# Shaping a nanobody against an archaeal DUF47 protein

An aspartate stands out at this binding site. It sits on a helix near the start of the target chain, with the nanobody's CDR2 loop gathered around its negative charge. Our target is a DUF47 family protein from Archaeoglobus sp. Every structure and outcome here is computed, reflecting predicted interface quality with no experiment behind it.

The target sequence: MKANERLADAFSLLDLSERLLDEIETAPLGELPRIISLLKKNVRDAKALINDAEAELDNVVKESARREVEDLVIYDEWAGRNEELLKEISKINKSL

The starting nanobody: EVQLVESGGGLVQAGGSLRLSCVASGIDISYDPMAWYRQPPGNERDWVATILPYTTQYADSVKGRFTVSRDNAKNTLYLQMNSLEPEDTATYYCWDYDNPIWGQGTLVTVSS

The predicted pose of the binder on its target:
Amino acid sequence: MKANERLADAFSLLDLSERLLDEIETAPLGELPRIISLLKKNVRDAKALINDAEAELDNVVKESARREVEDLVIYDEWAGRNEELLKEISKINKSL
Amino acid sequence: EVQLVESGGGLVQAGGSLRLSCVASGIDISYDPMAWYRQPPGNERDWVATILPYTTQYADSVKGRFTVSRDNAKNTLYLQMNSLEPEDTATYYCWDYDNPIWGQGTLVTVSS
């Protein structure tokens, strides 16, 4: 499940939680245990979805940064090799 | 007119299975947060399961035994109930949080 899908469902659970809070104002006393229990679960599950979405986004950022570091390492190795070649060419030119 | 009609209830032995259906008319339920509730005889309604666009939730008492799903082409919500126990005896209702109406429900009786 993608981060945006997790966040969409998390917002839905928070929306339902707001409706449960409104329901408390008019609910019969016998209904309150059900409403409170579901409210707690919805908030808990919304937090879990947000945490999972954050973890997925963090992995995407780390993978992008790893690729960028890998590209920089390849460039640095290329640049270092080219620098060595230029030094060798310079030595040859000075001997002439 | 908006209606939710539950069906598929009946008498079943403990350990058995049933599949409940909830057919919606007058509304499109495809992306709505939907739920199943149940009311045991002489008790208040209990929450059973919720289906969201991408995930589902279950009450602890039914987790691993019940599965909520929907078929958007048929505008129908389902509840697959496996490993039924006498404590699952209740009238079962579907619920659309965006169109809050109660249907007549469907009675499930689980015998020992």

Numbering runs sequentially along each chain, without an antibody scheme. That aspartate is target Asp9. Binder Leu52 rests against it and target Leu13, while binder Tyr54 and Thr55 make backbone hydrogen bonds to it. Further along CDR2, Gln57 hydrogen-bonds to target Asn42 and Asp45.

Pro33 in CDR1 and Tyr97 in CDR3 lie against target Leu16, and binder Asp98 forms a salt bridge with target Arg19. From the framework, Trp47 covers target Leu38 and Lys41.

Each round makes substitutions in the working design, meaning the best nanobody so far.

## Round 1: Leu52→His, Tyr54→Ile, Thr55→Trp, Gln57→Asn

With these four CDR2 substitutions, the modelled interaction gets much weaker. The original residues hold target Asp9, Leu13, Asn42 and Asp45, whereas the variant cannot be placed reliably. We have no new contacts to read, and we keep the starting design.

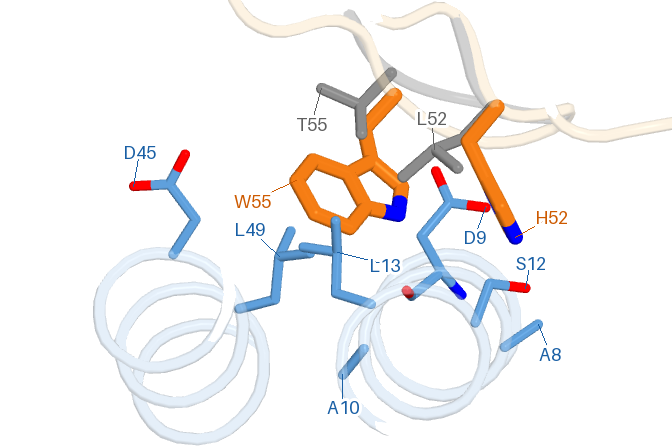
Thr55→Trp and Leu52→His, overlaid on the earlier pose near target Asp9 and Leu13, with old side chains gray, new ones orange and target residues blue. Here and below, any dashes link polar atoms that lie close in one sampled model; the discussion ignores those that don't recur across predictions.

## Round 2: Leu52→Arg, Tyr54→Asn

This pair leaves the modelled interaction far weaker, with no dependable pose. Arginine might seem a natural partner for target Asp9, but the leucine also meets nonpolar Leu13, and the tyrosine lies along target Met1 and Glu5. Losing that packing may outweigh any attraction.

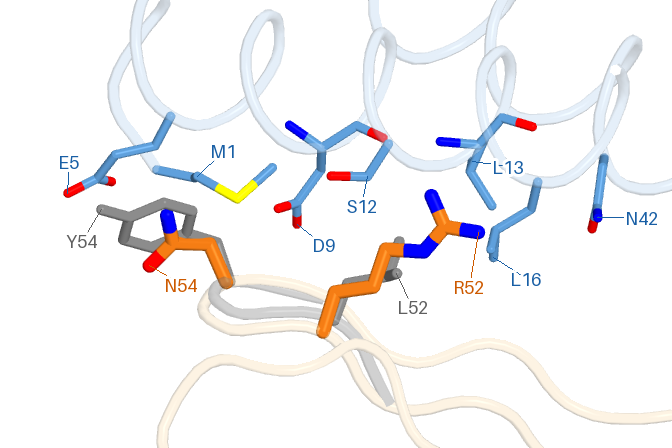
Leu52→Arg and Tyr54→Asn on the earlier pose, beside target Glu5, Asp9 and Leu13.

## Round 3: Pro33→Tyr, Pro53→Tyr, Tyr54→His, Gln57→Leu

Changing CDR1 and CDR2 together weakens the modelled interaction sharply, and the placement becomes uncertain. Leucine cannot reproduce the glutamine's side-chain hydrogen bonds, and replacing two prolines may reshape the loops. We cannot separate those effects.

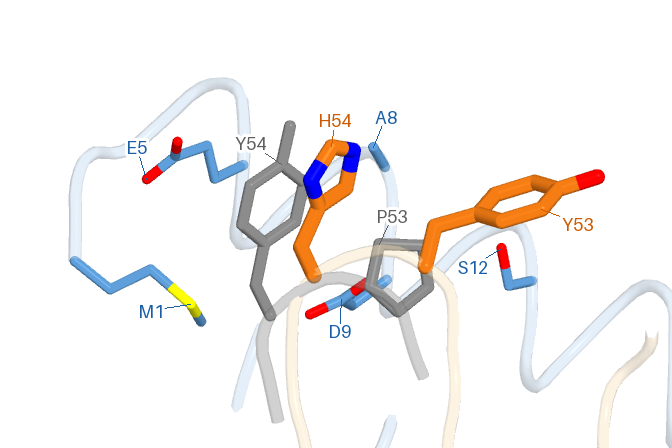
Tyr54→His and Pro53→Tyr near target Glu5, Asp9 and Ser12.

## Round 4: Pro53→Leu, Tyr58→Phe, Tyr97→Arg, Asp98→Ser

The modelled interaction comes out much weaker, without a trustworthy pose. Binder Pro53 and Tyr58 only graze the target, so suspicion falls on CDR3, where the variant gives up the salt bridge to target Arg19 and introduces a positive charge next door.

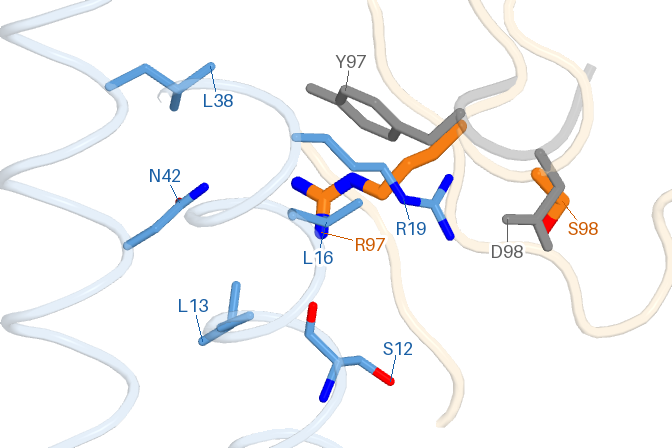
Tyr97→Arg and Asp98→Ser on the earlier pose, near target Leu16 and Arg19.

## Round 5: Leu52→Pro, Tyr58→Leu

These substitutions give a far weaker modelled interaction and no settled placement. Proline constrains the backbone and lacks leucine's reach toward target Leu13, a plausible cause, though the change at binder position 58 may contribute.

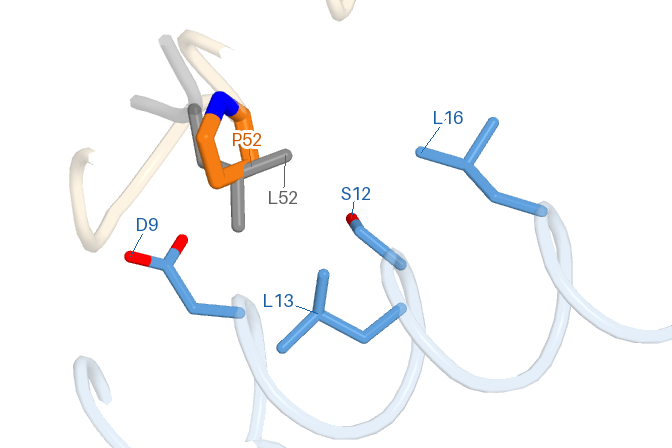
Leu52→Pro on the earlier pose, facing target Asp9 and Leu13.

## Round 6: Leu52→Ala, Thr55→Met, Gln57→Ile, Tyr97→Leu

Here the modelled interaction weakens greatly, and the pose is unresolved. Binder positions 55 and 57 turn nonpolar where they had faced target Asp9, Asn42 and Asp45, possibly leaving polar groups without partners. Alanine also offers less surface to target Leu13.

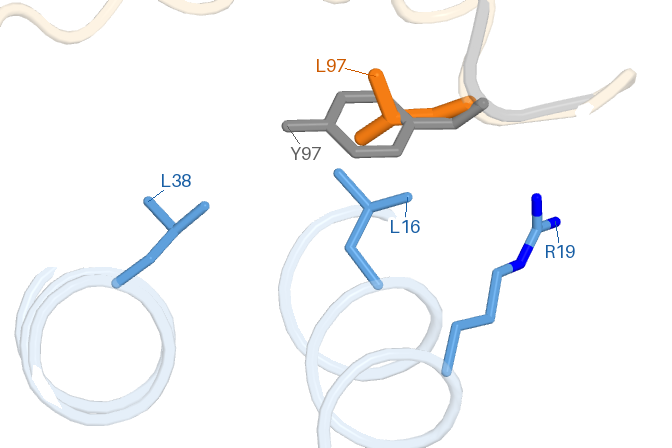
Tyr97→Leu on the earlier pose, beside target Leu16 and Arg19.

## Round 7: Gln57→Asn

This substitution alone makes the modelled interaction much weaker, leaving no reliable pose. Asparagine keeps the amide but is one methylene shorter, so I infer that the bonds to target Asn42 and Asp45 depend on reach. This change could by itself account for round 1.

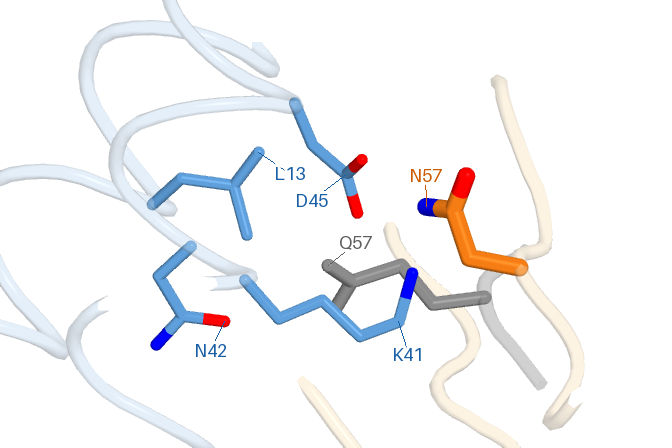
Gln57→Asn opposite target Asn42 and Asp45.

## Round 8: Leu52→Arg, Tyr54→His, Thr55→Ser, Asp98→Gln

A far weaker modelled interaction follows from this set, and its contacts cannot be trusted. Three substitutions alter the loop around target Asp9, while the fourth removes the charge paired with target Arg19. None can be blamed individually.

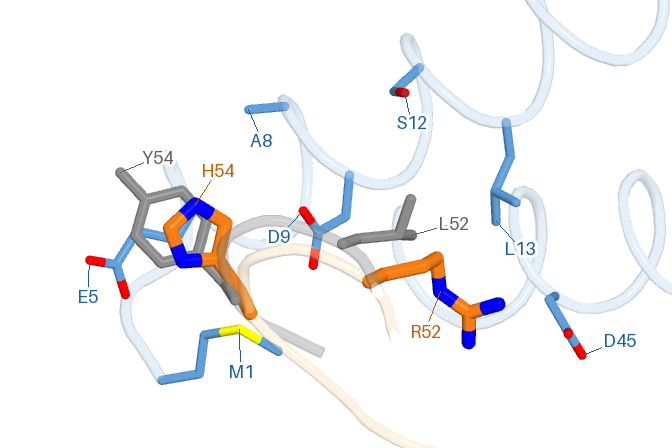
Tyr54→His and Leu52→Arg around target Glu5, Asp9 and Leu13.

## Round 9: Tyr54→His, Tyr58→Trp, Tyr97→Phe, Asp98→Glu

The modelled interaction gets weaker with these four, although we can read the pose. Binder His54 adds hydrogen bonds to target Asp9 and the Glu5 backbone, and the other three replacements preserve their predecessors' contacts.

Yet binder Gln57, itself unchanged, loses its hydrogen bonds to target Asn42 and Asp45 and now leans on Asp45 instead. That loss may explain the decline, and it shows why we look beyond the substituted residues.

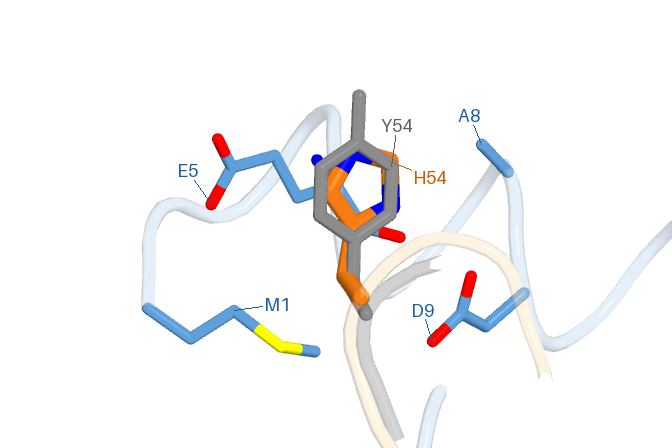
Tyr54→His beside target Met1, Glu5 and Asp9.

## Round 10: Tyr54→Gln, Tyr97→Arg

Replacing both tyrosines makes the modelled interaction much weaker, with no credible placement. One ring lay along target Glu5 and Asp9, the other against Leu16. Flexible polar chains probably stand in poorly for those broad surfaces.

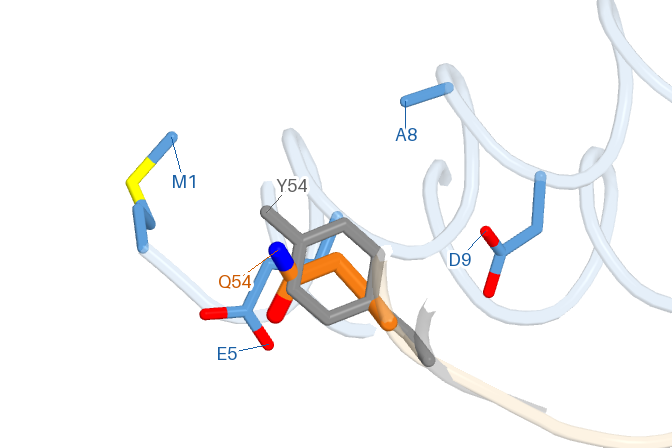
Tyr54→Gln near target Met1, Glu5 and Asp9.

## Round 11: Tyr54→Arg

With this one substitution, the modelled interaction becomes far weaker. Target Glu5 and Asp9 are both acidic, yet offering them a positive charge yields no dependable pose. The ring's shape appears to matter more here than charge pairing.

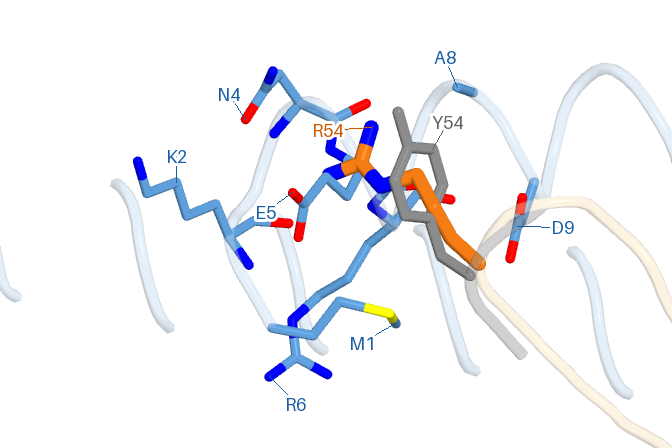
Tyr54→Arg on the earlier pose, near target Glu5, Arg6 and Asp9.

## Round 12: Pro53→His, Tyr54→Lys, Thr55→Ile, Tyr97→Trp

This combination weakens the modelled interaction severely and leaves the placement in doubt. Three consecutive binder residues change beside target Asp9, and a bulkier ring replaces the one against target Leu16. Lysine may share arginine's difficulty at position 54, but nothing isolates it.

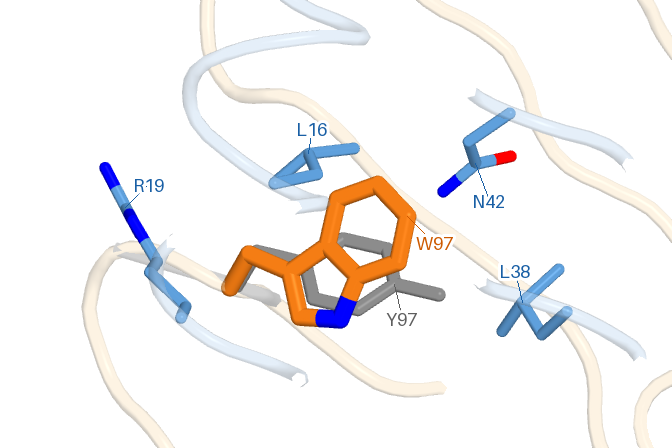
Tyr97→Trp on the earlier pose, near target Leu16, Arg19 and Leu38.

## Round 13: Pro100→Asn

With this CDR3 substitution, the modelled interaction gets stronger. Proline made no lasting contact, whereas asparagine lies against target Arg19 and hydrogen-bonds to it. An amide oxygen is a good acceptor for arginine's donors.

The wider interface shifts too. Binder Trp95 now meets target Leu16, Tyr54 meets target Ala8, and Glu44 meets target Glu31. Binder Asp98 loses its salt bridge, and Tyr37 leaves target Arg34. The gain may therefore reflect resettling as much as the new bond. Asn100 enters the working design.

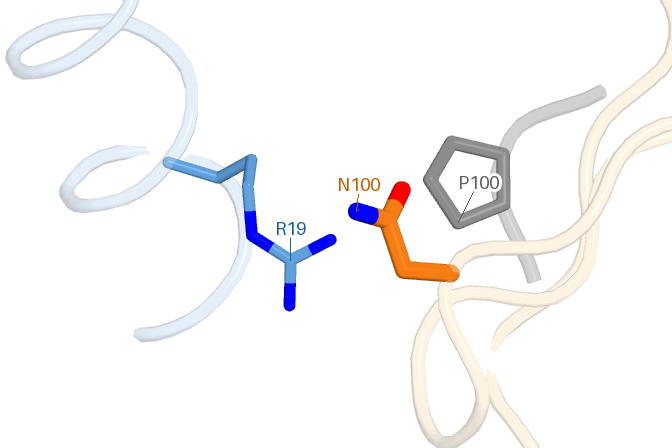
Pro100→Asn beside target Arg19.

## Round 14: Leu52→Ile

Exchanging leucine for its isomer makes the modelled interaction much weaker. Isoleucine still touches target Asp9 and Leu13, and even adds Ser12. However, binder Tyr54 loses target Ala8, and binder Trp95 loses target Leu16. Branching nearer the backbone may change how the nanobody sits, and Leu52 stays.

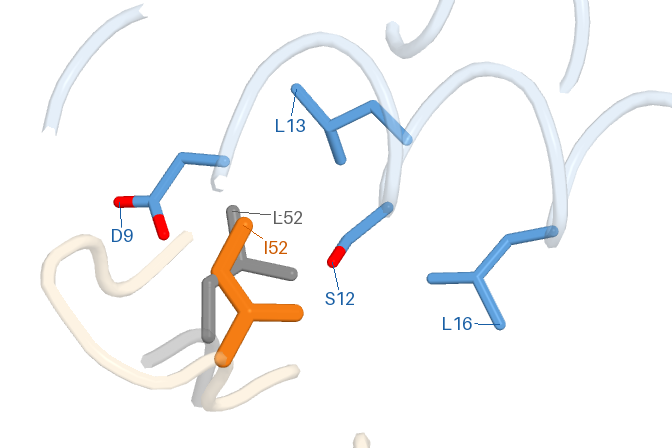
Leu52→Ile against target Asp9, Ser12 and Leu13.

## Round 15: Tyr58→Asn, Tyr97→Phe

Replacing these tyrosines strengthens the modelled interaction, and both substitutions carry forward. Phe97 keeps the contacts with target Asp15, Leu16 and Arg19, including the backbone hydrogen bond to Arg19, so the hydroxyl seems dispensable. Asn58, like its predecessor, only brushes target Lys41.

Elsewhere, binder Lys63 no longer sits close to that lysine, perhaps easing repulsion, while binder Asn100 loses its packing against Arg19. We cannot assign the gain to either substitution.

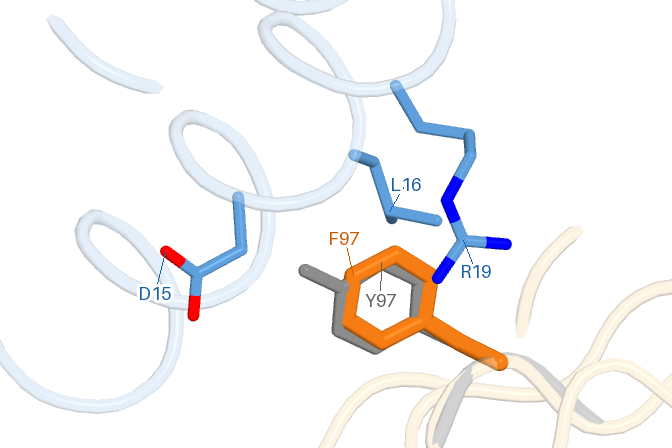
Tyr97→Phe against target Asp15, Leu16 and Arg19.

## Round 16: Asp28→Thr, Asp32→Arg, Pro33→Val, Thr55→Ser

This set produces a stronger modelled interaction, and all four substitutions join the working design. Binder Pro33 by now only skims target Ser12 and Leu16, while valine makes proper nonpolar contact with Leu16. Ser55 retains the backbone bond to target Asp9 and trades threonine's packing for another hydrogen bond.

Binder positions 28 and 32 make no persistent contact, though removing negative charge could help near an acidic helix. The credit belongs to the group.

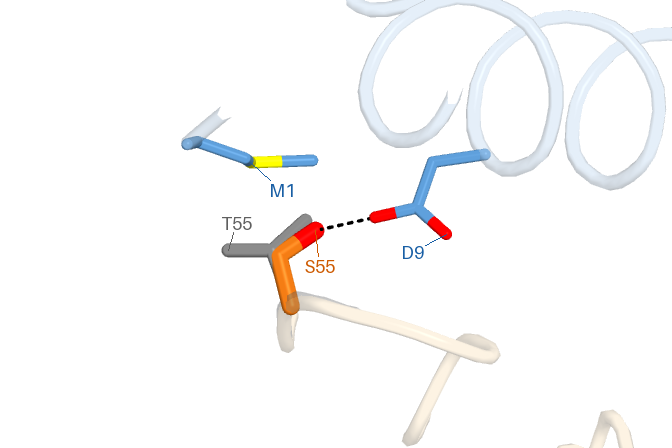
Thr55→Ser near target Met1 and Asp9.

## Round 17: Phe97→Asp

Aspartate here leaves the modelled interaction weaker. It forms a salt bridge with target Arg19 and still touches Leu16, but loses the ring's packing against Asp15 and Arg19. Binder Arg45 also pairs with target Glu31 while approaching the like-charged Arg34. Apparently the new ion pairs do not repay the lost aromatic surface, and we keep Phe97.

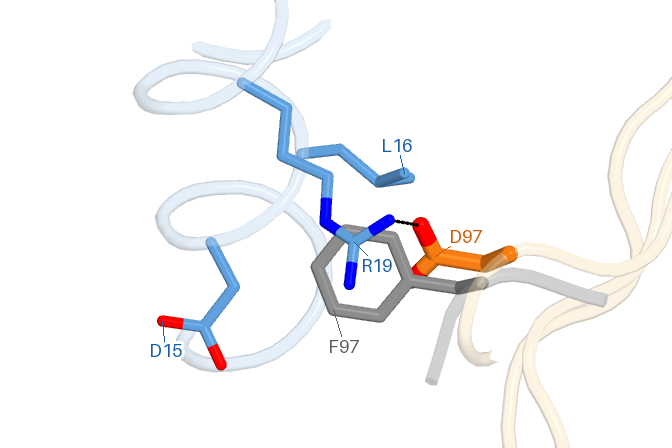
Phe97→Asp beside target Asp15, Leu16 and Arg19.

## Round 18: Tyr54→Asp, Gln57→Asn

The modelled interaction is far weaker with this pair, and no reliable pose emerges. It repeats the shortening from round 7 and swaps a ring for a negative charge beside target Glu5 and Asp9. Either could be enough.

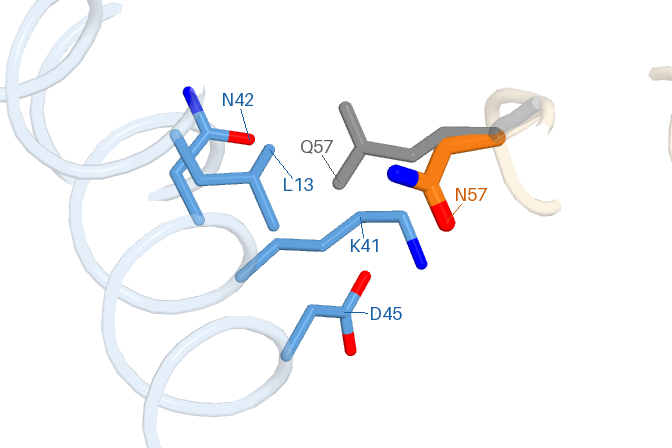
Gln57→Asn on the earlier pose, near target Leu13, Asn42 and Asp45.

## Round 19: Thr28→Asp, Arg32→Asp, Val33→Ala, Ser55→Thr

These substitutions make the modelled interaction much weaker, so the working design stands. Alanine only skims target Leu16, which fits a need for more bulk at binder position 33. Threonine keeps serine's hydrogen bonding to target Asp9 and adds contact with Met1, so those bonds do not explain the drop. The returning CDR1 aspartates may also contribute.

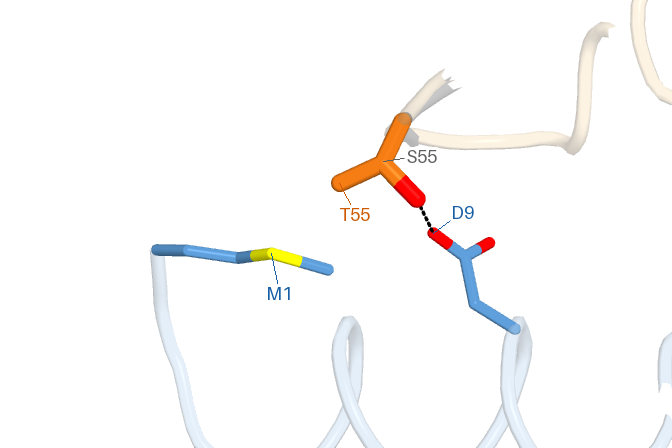
Ser55→Thr near target Met1 and Asp9.

## The resulting design

The best design overall comes from round 16, with a confidently predicted interface and a modelled interaction far stronger than at the start. It carries Asp28→Thr, Asp32→Arg, Pro33→Val, Thr55→Ser, Tyr58→Asn, Tyr97→Phe and Pro100→Asn.

Its sequence: EVQLVESGGGLVQAGGSLRLSCVASGITISYRVMAWYRQPPGNERDWVATILPYSTQNADSVKGRFTVSRDNAKNTLYLQMNSLEPEDTATYYCWDFDNNIWGQGTLVTVSS

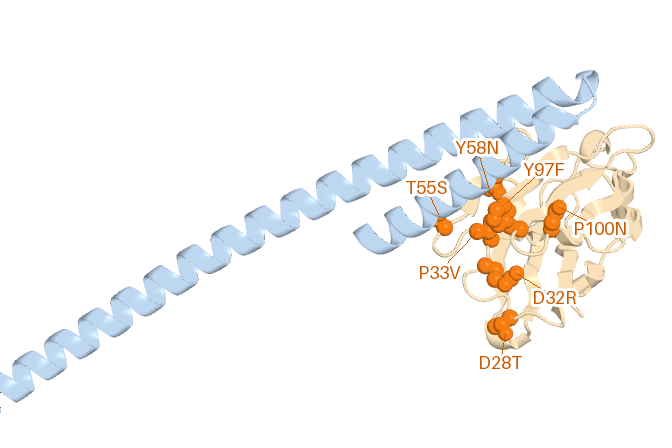
The final complex, with the target pale blue, the binder pale orange and side chains that differ from the start as orange spheres.

## What this target wants

Around target Asp9 and Leu13, the predictions favor a closely fitted CDR2: leucine at 52, tyrosine at 54 and a small hydroxyl-bearing residue at 55. At binder position 57 they favor glutamine, long enough to reach target Asn42 and Asp45.

Around target Leu16, they favor nonpolar surface from binder Val33, Trp95 and Phe97, with framework Trp47 covering target Leu38 and Lys41. They also prefer asparagine to proline at binder position 100, although its bond to target Arg19 is not among the final design's main contacts.

The predictions argue against shortening Gln57, moving the branch of Leu52, or trading the rings at 54 and 97 for charges, even ones that look complementary. On this surface, they favor keeping shape and reach over adding a salt bridge.